# A nanobody against an SHS2 domain-containing protein

## The starting design and how it sits

The starting design is a nanobody (VHH) that lies across a strand and a helix of its target, an SHS2 domain-containing protein from Desulfobacterales. All structures and effects described here come from computation rather than measurement.

Target sequence: MPYEVIDHTADTGIRVWAPTLPDLFAEACRALFEQITDLKQITETHAQTICVDGIDRTDLLINWLRACLLEWTANQALIQSAKIVEIRDTWLEARVFVRAFDPQKHPVFADIKAVTYHCANLSPTSDGWQGEVIFDL

Starting nanobody: QVQLQESGGGLVQAGGSLRLSCAASGSTSGIAMMGWYRQAPGKQRELVAVIMQYAKIFADSVKGRFTISRDNAKNTVYLQMDSLRPEDTAVYYCNAREPGSLSPGYWGQGTQVTVSS

Modelled complex:
């Protein structure tokens, strides 16, 4: 499932494509954590449930990524993957597969500080969905 | 600074319920995340449940049995624990964090929960 890194001026971000909205949210989380660490080094994960609210689908995507990022910044945990269990316009439930950060195993490529609303976009396409999200470093 | 006071722990039989409260006082306006962690003897502290403005996080072991809520007017977070099991026996710690902090944040002194079989 493809994404690309958006590198514009002093900001960085992702543009994500997926055939379904659940797949887009899962891919966006994967793309975020690929900016932070080498996902191939994340093994022996355990599951947690994340429930997220938003005022619309774009806000929901931002709040989802903010909740995922807080695993890194607050819990010192790395998300290896996510599975969207249920998603609506203003609410989702997901399972995330996480493990504790281990500085002996896990490189830190970028210490992303925030997920921003700047130029945030989530729209349908002919083949599915596209999303764009900008991060602060 | 922020002070956290837990209450509501105790002894309960398996299958029972308890409700934990954590009241925050002091300079609380910067607190973005509050929640509960627990530590059983000989084990590491683990996440139980966390609440933030737009999201909640639960350990898989408590999903569907525990619920978390926050009363912003009282700066208090609640953990409702239903269908308790002996494996839930631990000291439960309230935690609060400011956004973007890698520090451990603020911790309460802990409250004991003991679930007898």
């Amino acid at each position: 499932m493809p994404y690309e890194v958006i590198d514009h001026t002093a900001d960085t971000g992702i543009r994500v494509w997926a055939p379904t909205l659940p797949d887009l949210f899962a891919e966006a989380c994967r793309a975020l954590f690929e900016q932070i660490t080498d996902l191939k080094q994340i093994t022996e994960t355990h599951a947690q449930t994340i429930c997220v609210d938003g005022i619309d689908r774009t806000d929901l995507l931002i709040n989802w990524l903010r909740a995922c990022l807080l695993e890194w910044t607050a819990n010192q945990a790395l998300i290896q993957s996510a599975k969207i269990v249920e998603i609506r316009d203003t609410w989702l439930e997901a399972r995330v597969f996480v493990r504790a950060f281990d500085p002996q195993k896990h490189p830190v490529f970028a210490d992303i500080k925030a997920v921003t609303y700047h130029c945030a976009n989530l729209s349908p396409t002919s083949d599915g969905w596209q999303g764009e999200v900008i991060f602060d470093l | 600074q922020v002070q956290l006071q837990e209450s509501g722990g105790g002894l309960v039989q398996a299958g029972g319920s308890l409700r934990l409260s954590c009241a925050a006082s002091g300079s609380t306006s910067g607190i973005a995340m509050m929640g509960w962690y627990r530590q059983a003897p000989g084990k590491q502290r683990e996440l139980v449940a966390v609440i933030m403005q737009y999201a909640k996080i639960f350990a898989d072991s408590v999903k569907g049995r525990f619920t978390i809520s926050r009363d912003n007017a009282k700066n208090t977070v609640y953990l409702q624990m239903d269908s308790l099991r002996p494996e839930d026996t631990a000291v439960y710690y309230c935690n609060a964090r400011e956004p973007g902090s890698l520090s451990p944040g603020y911790w309460g002194q802990g409250t004991q929960v003991t679930v007898s079989s």

Residues are numbered sequentially along each chain, without an antibody numbering scheme.

The binder's CDR2 runs beside the target strand, where Y54, K56 and F58 form backbone hydrogen bonds with target D53, C51 and T49, respectively. Binder framework residues D60 and K63 make salt bridges to target R95 and E93. The target helix, N63 to N75, meets binder M33, Y37, M52, Y54, R97 and L102.

Each candidate is made from, and compared with, the best design so far, called the parent.

## CDR2 along the target strand

The first candidate combines A55P and I57L, a change predicted to hurt binding severely. In the parent, A55 rests on target V52, and I57 on target Q48 and I50. The variant has no reliable placement. Proline may distort the paired backbone, and leucine lacks the beta branching that favors strands, but either could be responsible.

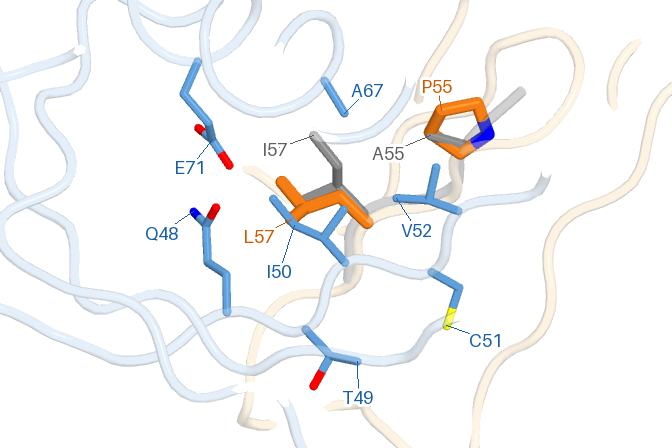
I57L and A55P overlaid on the parent's pose near target Q48, I50 and V52, with old side chains gray, new ones orange and target residues blue. Each close-up shows one of several predicted models, with close polar atoms joined by dashes; some don't hold up in repeat predictions, and the text doesn't count them.

Introduced into the parent, F58S and S101Q produce a large predicted loss in binding. F58 pairs with target T49 through its backbone, while S101 in CDR3 only grazes target T73. Serine could make the same backbone bond, yet no dependable pose emerges. The phenyl ring may help hold the binder's own strand in shape.

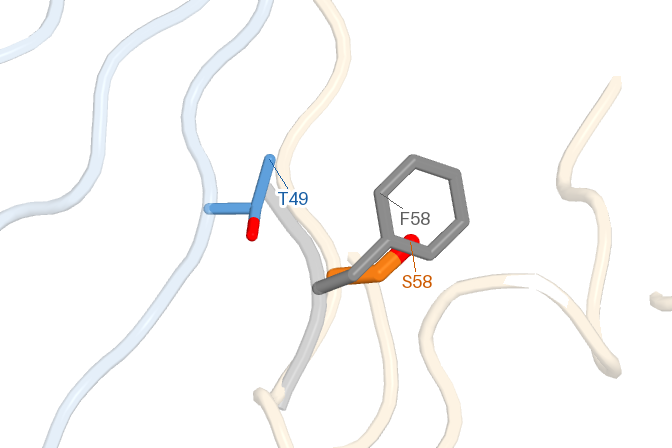
F58S overlaid on the parent's pose beside target T49.

The I57N and F58N variant probably binds far less strongly. It places small polar side chains at both the contact with target Q48 and I50 and the pairing with target T49, and its position becomes uncertain. Asparagine is a poor strand former, which may contribute.

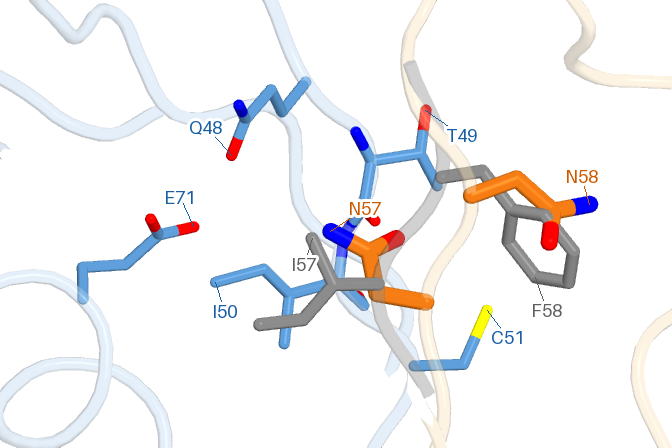
I57N and F58N overlaid on the parent's pose near target Q48, T49 and I50.

## Contacts with the target helix

Carrying F58L and R97P, the binder is expected to be greatly impaired. L58 keeps the backbone bond to target T49. In CDR3, P97 still touches target A74 but loses arginine's hydrogen bond to that residue's backbone. Proline has no donor to offer, which may explain part of the loss, although the ring at 58 is also gone.

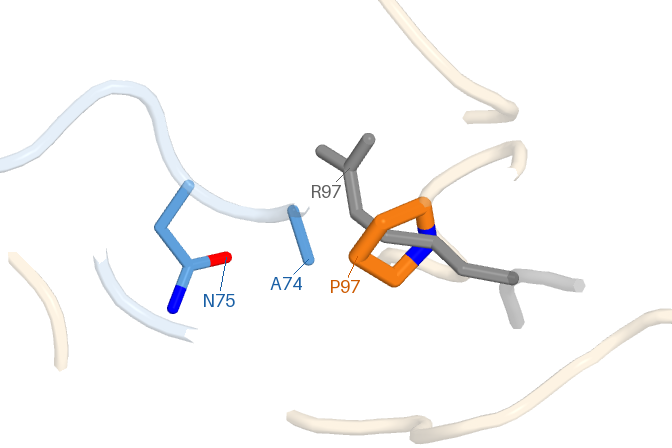
R97P beside target A74 and N75.

Next to the parent, the M52L and F58Y variant is predicted to bind much worse. L52 lies against target L70 as methionine does, and Y58 still pairs with target T49, but the binder shifts on the target. The retained contacts do not explain why such conservative substitutions cost so much.

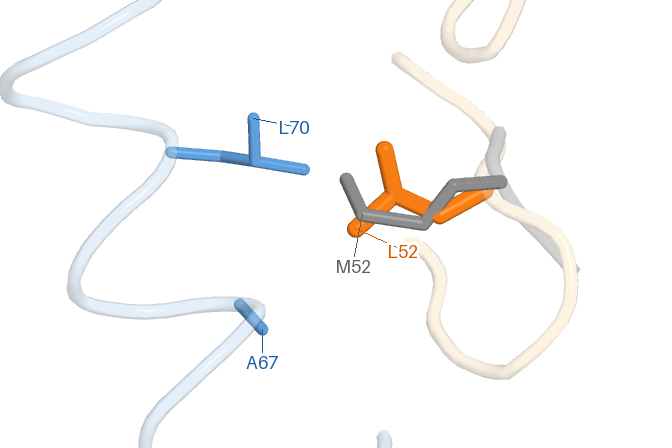
M52L near target A67 and L70.

The M33L and Q53E change is predicted to help binding. In CDR1, methionine packs against target A74, whereas leucine only brushes it. Binder position 53 has no stable target contact with either side chain. The contacts therefore offer no clear reason for the gain, and neither substitution can be credited alone. Both are carried into the new parent.

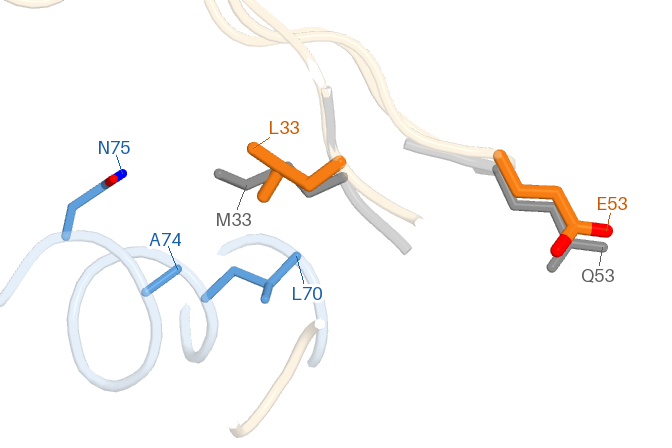
M33L and Q53E with target L70, A74 and N75.

Introduced into this parent, Y54N and A59Y produce a steep drop in predicted binding. Y54 bridges two parts of the target, with its backbone bonded to D53 and its ring against N63, R66 and A67. A59 has no lasting contact. The variant finds no reliable pose, perhaps because asparagine is too small to cover that helical patch.

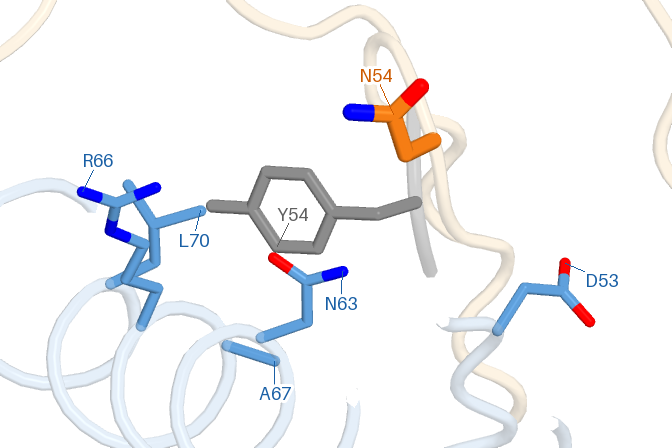
Y54N overlaid on the parent's pose near target D53, N63, R66 and A67.

The M52A and E98H variant probably binds about as strongly as the parent, which stays in place. Alanine gives up methionine's contact with target L70, and binder position 98 makes no consistent contact before or after. The packing from position 52 thus seems dispensable, unless H98 compensates indirectly.

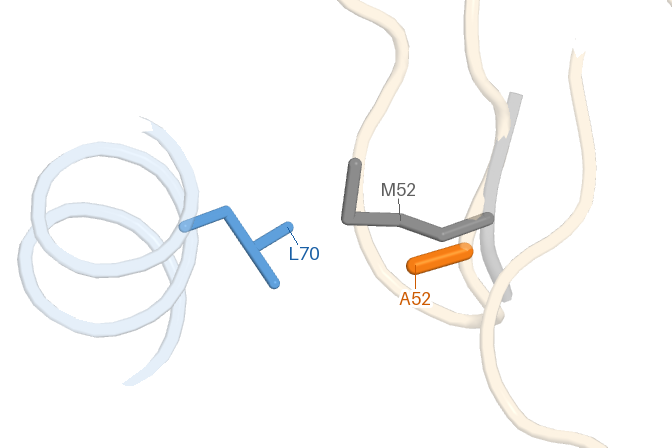
M52A beside target L70.

Carrying P99E and P104Y, the binder is improved in predicted binding. In CDR3, P99 grazes target L70, while E99 instead lightly touches target R66. An acidic side chain may suit that positive charge, although no salt bridge appears. Position 104 has no steady contact either way, and binder Y37 gains packing against target N75. The gain belongs to the pair, and both substitutions join the parent.

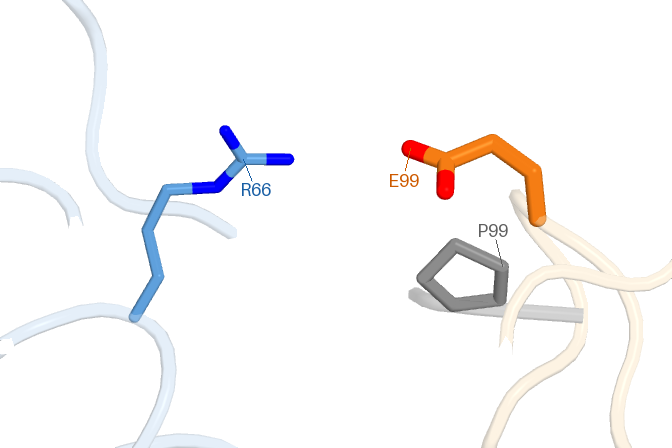
P99E near target R66, with the earlier binder overlaid on the new pose.

## Where the strand and helix meet

Next to the updated parent, the Y54E and A55Q variant is expected to bind far worse, and it has no well-defined pose. Glutamate removes the ring that covers target N63, R66 and A67, and brings a negative charge near target D53. Glutamine may also crowd the spot where alanine meets target V52.

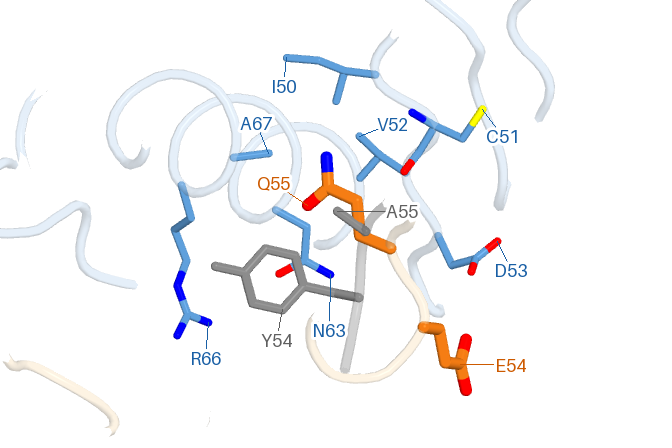
Y54E and A55Q overlaid on the parent's pose near target V52, D53, N63, R66 and A67.

The K56H and F58Y change is predicted to hurt binding. Both residues keep their backbone bonds, to target C51 and T49 respectively, so the contacts leave the loss unexplained. Preserving the strand pairing is evidently not enough to make these side chains interchangeable.

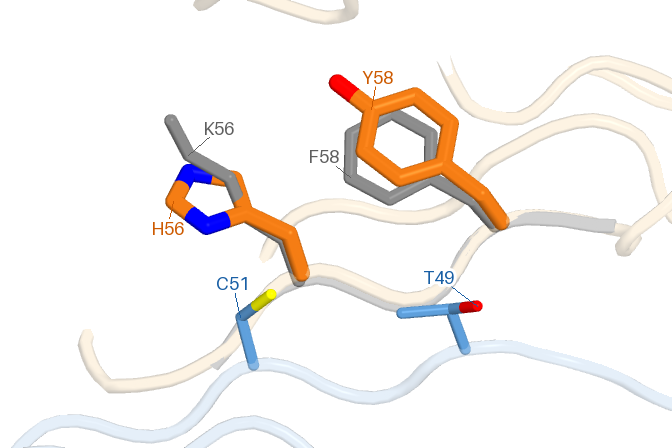
K56H and F58Y beside target C51 and T49.

Introduced into the parent, Y54K and I57N produce a large computed loss in binding. K54 keeps the bond to target D53 and touches target N63, but gives up R66 and A67. Binder M52 now reaches target A67. N57 still meets target I50 and adds hydrogen bonds to target Q48 and E71. These new polar contacts apparently cannot replace the packing of tyrosine and isoleucine.

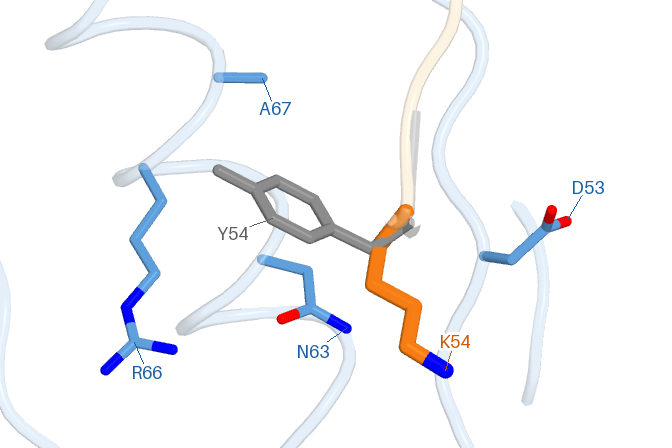
Y54K with target D53, N63, R66 and A67.

The L33W and Y54E variant probably binds much less strongly. L33 rests on target L70 in the current parent, and tryptophan does too. E54 retains target D53 and N63 but loses R66 and A67, with binder M52 again reaching A67. Binder Y37 also loses its packing on target N75, and binder D60 loses a backbone bond that the parent makes to target A47. Similar trouble with either charge at 54 suggests that the missing ring matters, though tryptophan's bulk may contribute here.

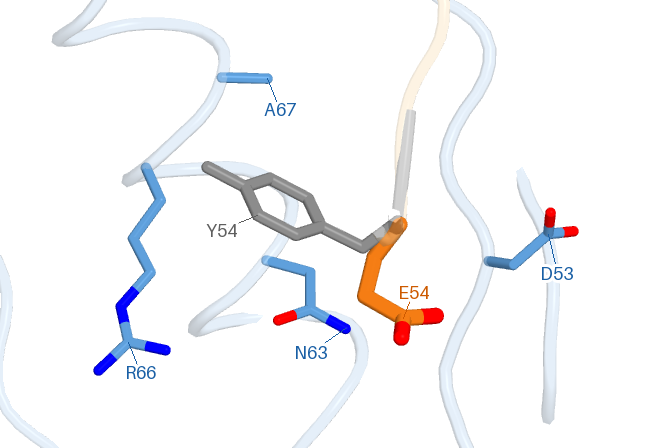
Y54E with target D53, N63, R66 and A67.

## Along the strand and out to CDR1 and CDR3

Carrying L33I and A59L, the binder is essentially unchanged in predicted binding, and the parent is retained. I33 packs against target L70 as leucine does. A59 skims target A47 and Q48, and L59 extends that light touch to H46, while binder D60 gains a hydrogen bond to target T49. Both positions appear to tolerate another aliphatic side chain.

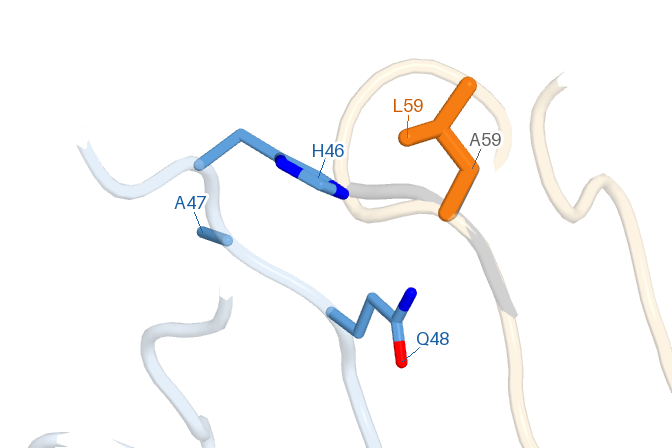
A59L near target H46, A47 and Q48.

Next to the parent, the A55D and L102F variant is predicted to bind much worse. A55 sits against target V52, while L102 only brushes target T73 and A74. The variant cannot be placed reliably. A carboxylate against valine is a plausible cause, but the larger ring in CDR3 cannot be ruled out.

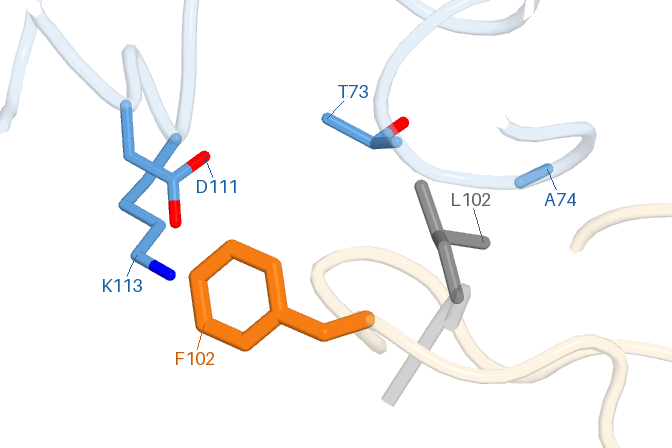
L102F overlaid on the parent's pose near target T73, A74, D111 and K113.

The A55W and F58N change is expected to hurt binding severely, and again leaves the pose uncertain. Tryptophan may be too large for alanine's place against target V52, while asparagine removes the ring from the residue paired with target T49.

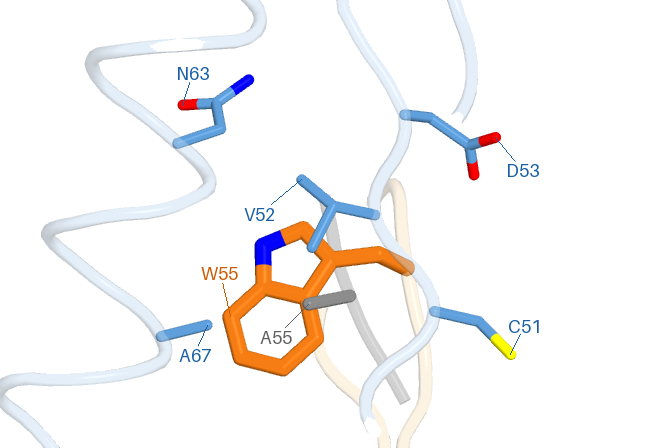
A55W overlaid on the parent's pose near target C51, V52, D53, N63 and A67.

Introduced into the parent, K56V and F58N produce a loss in predicted binding. The backbone bonds to target C51 and T49 survive. Binder D60 even gains packing on target Q48 and hydrogen bonding to T49, so the contacts do not account for the decline. Since N58 can keep a defined pose here, its partners I57N and A55W probably contribute to the heavier losses seen earlier.

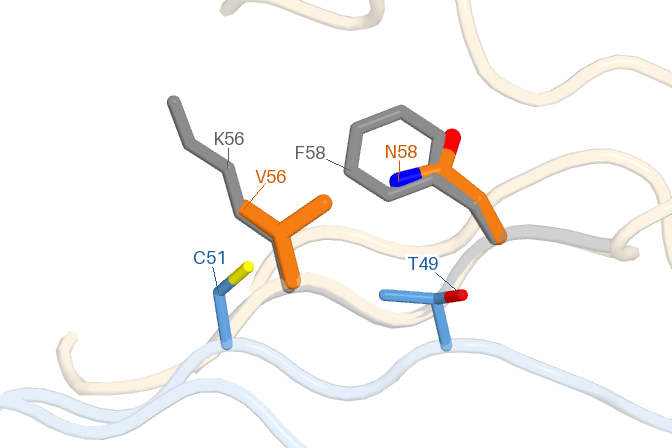
K56V and F58N beside target C51 and T49.

## What this target wants from a binder

The best design carries M33L, Q53E, P99E and P104Y. It is predicted to bind far better than the start, with a confidently modelled interface.

Final nanobody: QVQLQESGGGLVQAGGSLRLSCAASGSTSGIALMGWYRQAPGKQRELVAVIMEYAKIFADSVKGRFTISRDNAKNTVYLQMDSLRPEDTAVYYCNAREEGSLSYGYWGQGTQVTVSS

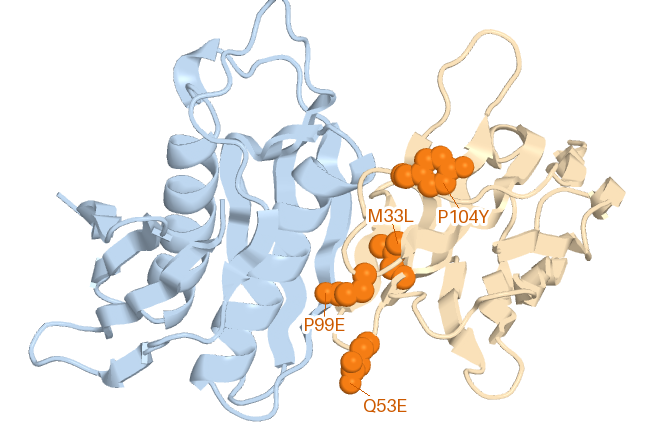
The final complex, with the target pale blue, the binder pale orange and the side chains that differ from the start as orange spheres.

The predictions favor keeping binder residues 54 to 58 intact along the target strand. That means a tyrosine at 54 to cover target N63, R66 and A67, a small alanine at 55 against target V52, and a hydrophobic isoleucine at 57 on target Q48 and I50. K56 and F58 are also worth keeping, although their contacts are through the backbone. Every candidate that alters this stretch fares worse, but substitutions always come in pairs, so individual preferences remain inferences.

Around that core, the final model keeps the salt bridges from binder D60 and K63 to target R95 and E93. At the helix end, binder Y37, R97 and S103 hydrogen-bond to target N75, A74 and T73, respectively. Of these binder residues, only R97 is ever substituted, so their importance is largely untested.

The predicted gains come from the margins, in candidates that bring leucine to 33, glutamate to 53 and 99, and tyrosine to 104. An aliphatic residue at 33 appears to suit target L70. The predictions argue against replacing the ring at 54 with a charged or small polar side chain, putting proline, bulk or charge at 55, making 57 polar, or removing the hydrogen-bond donor at 97.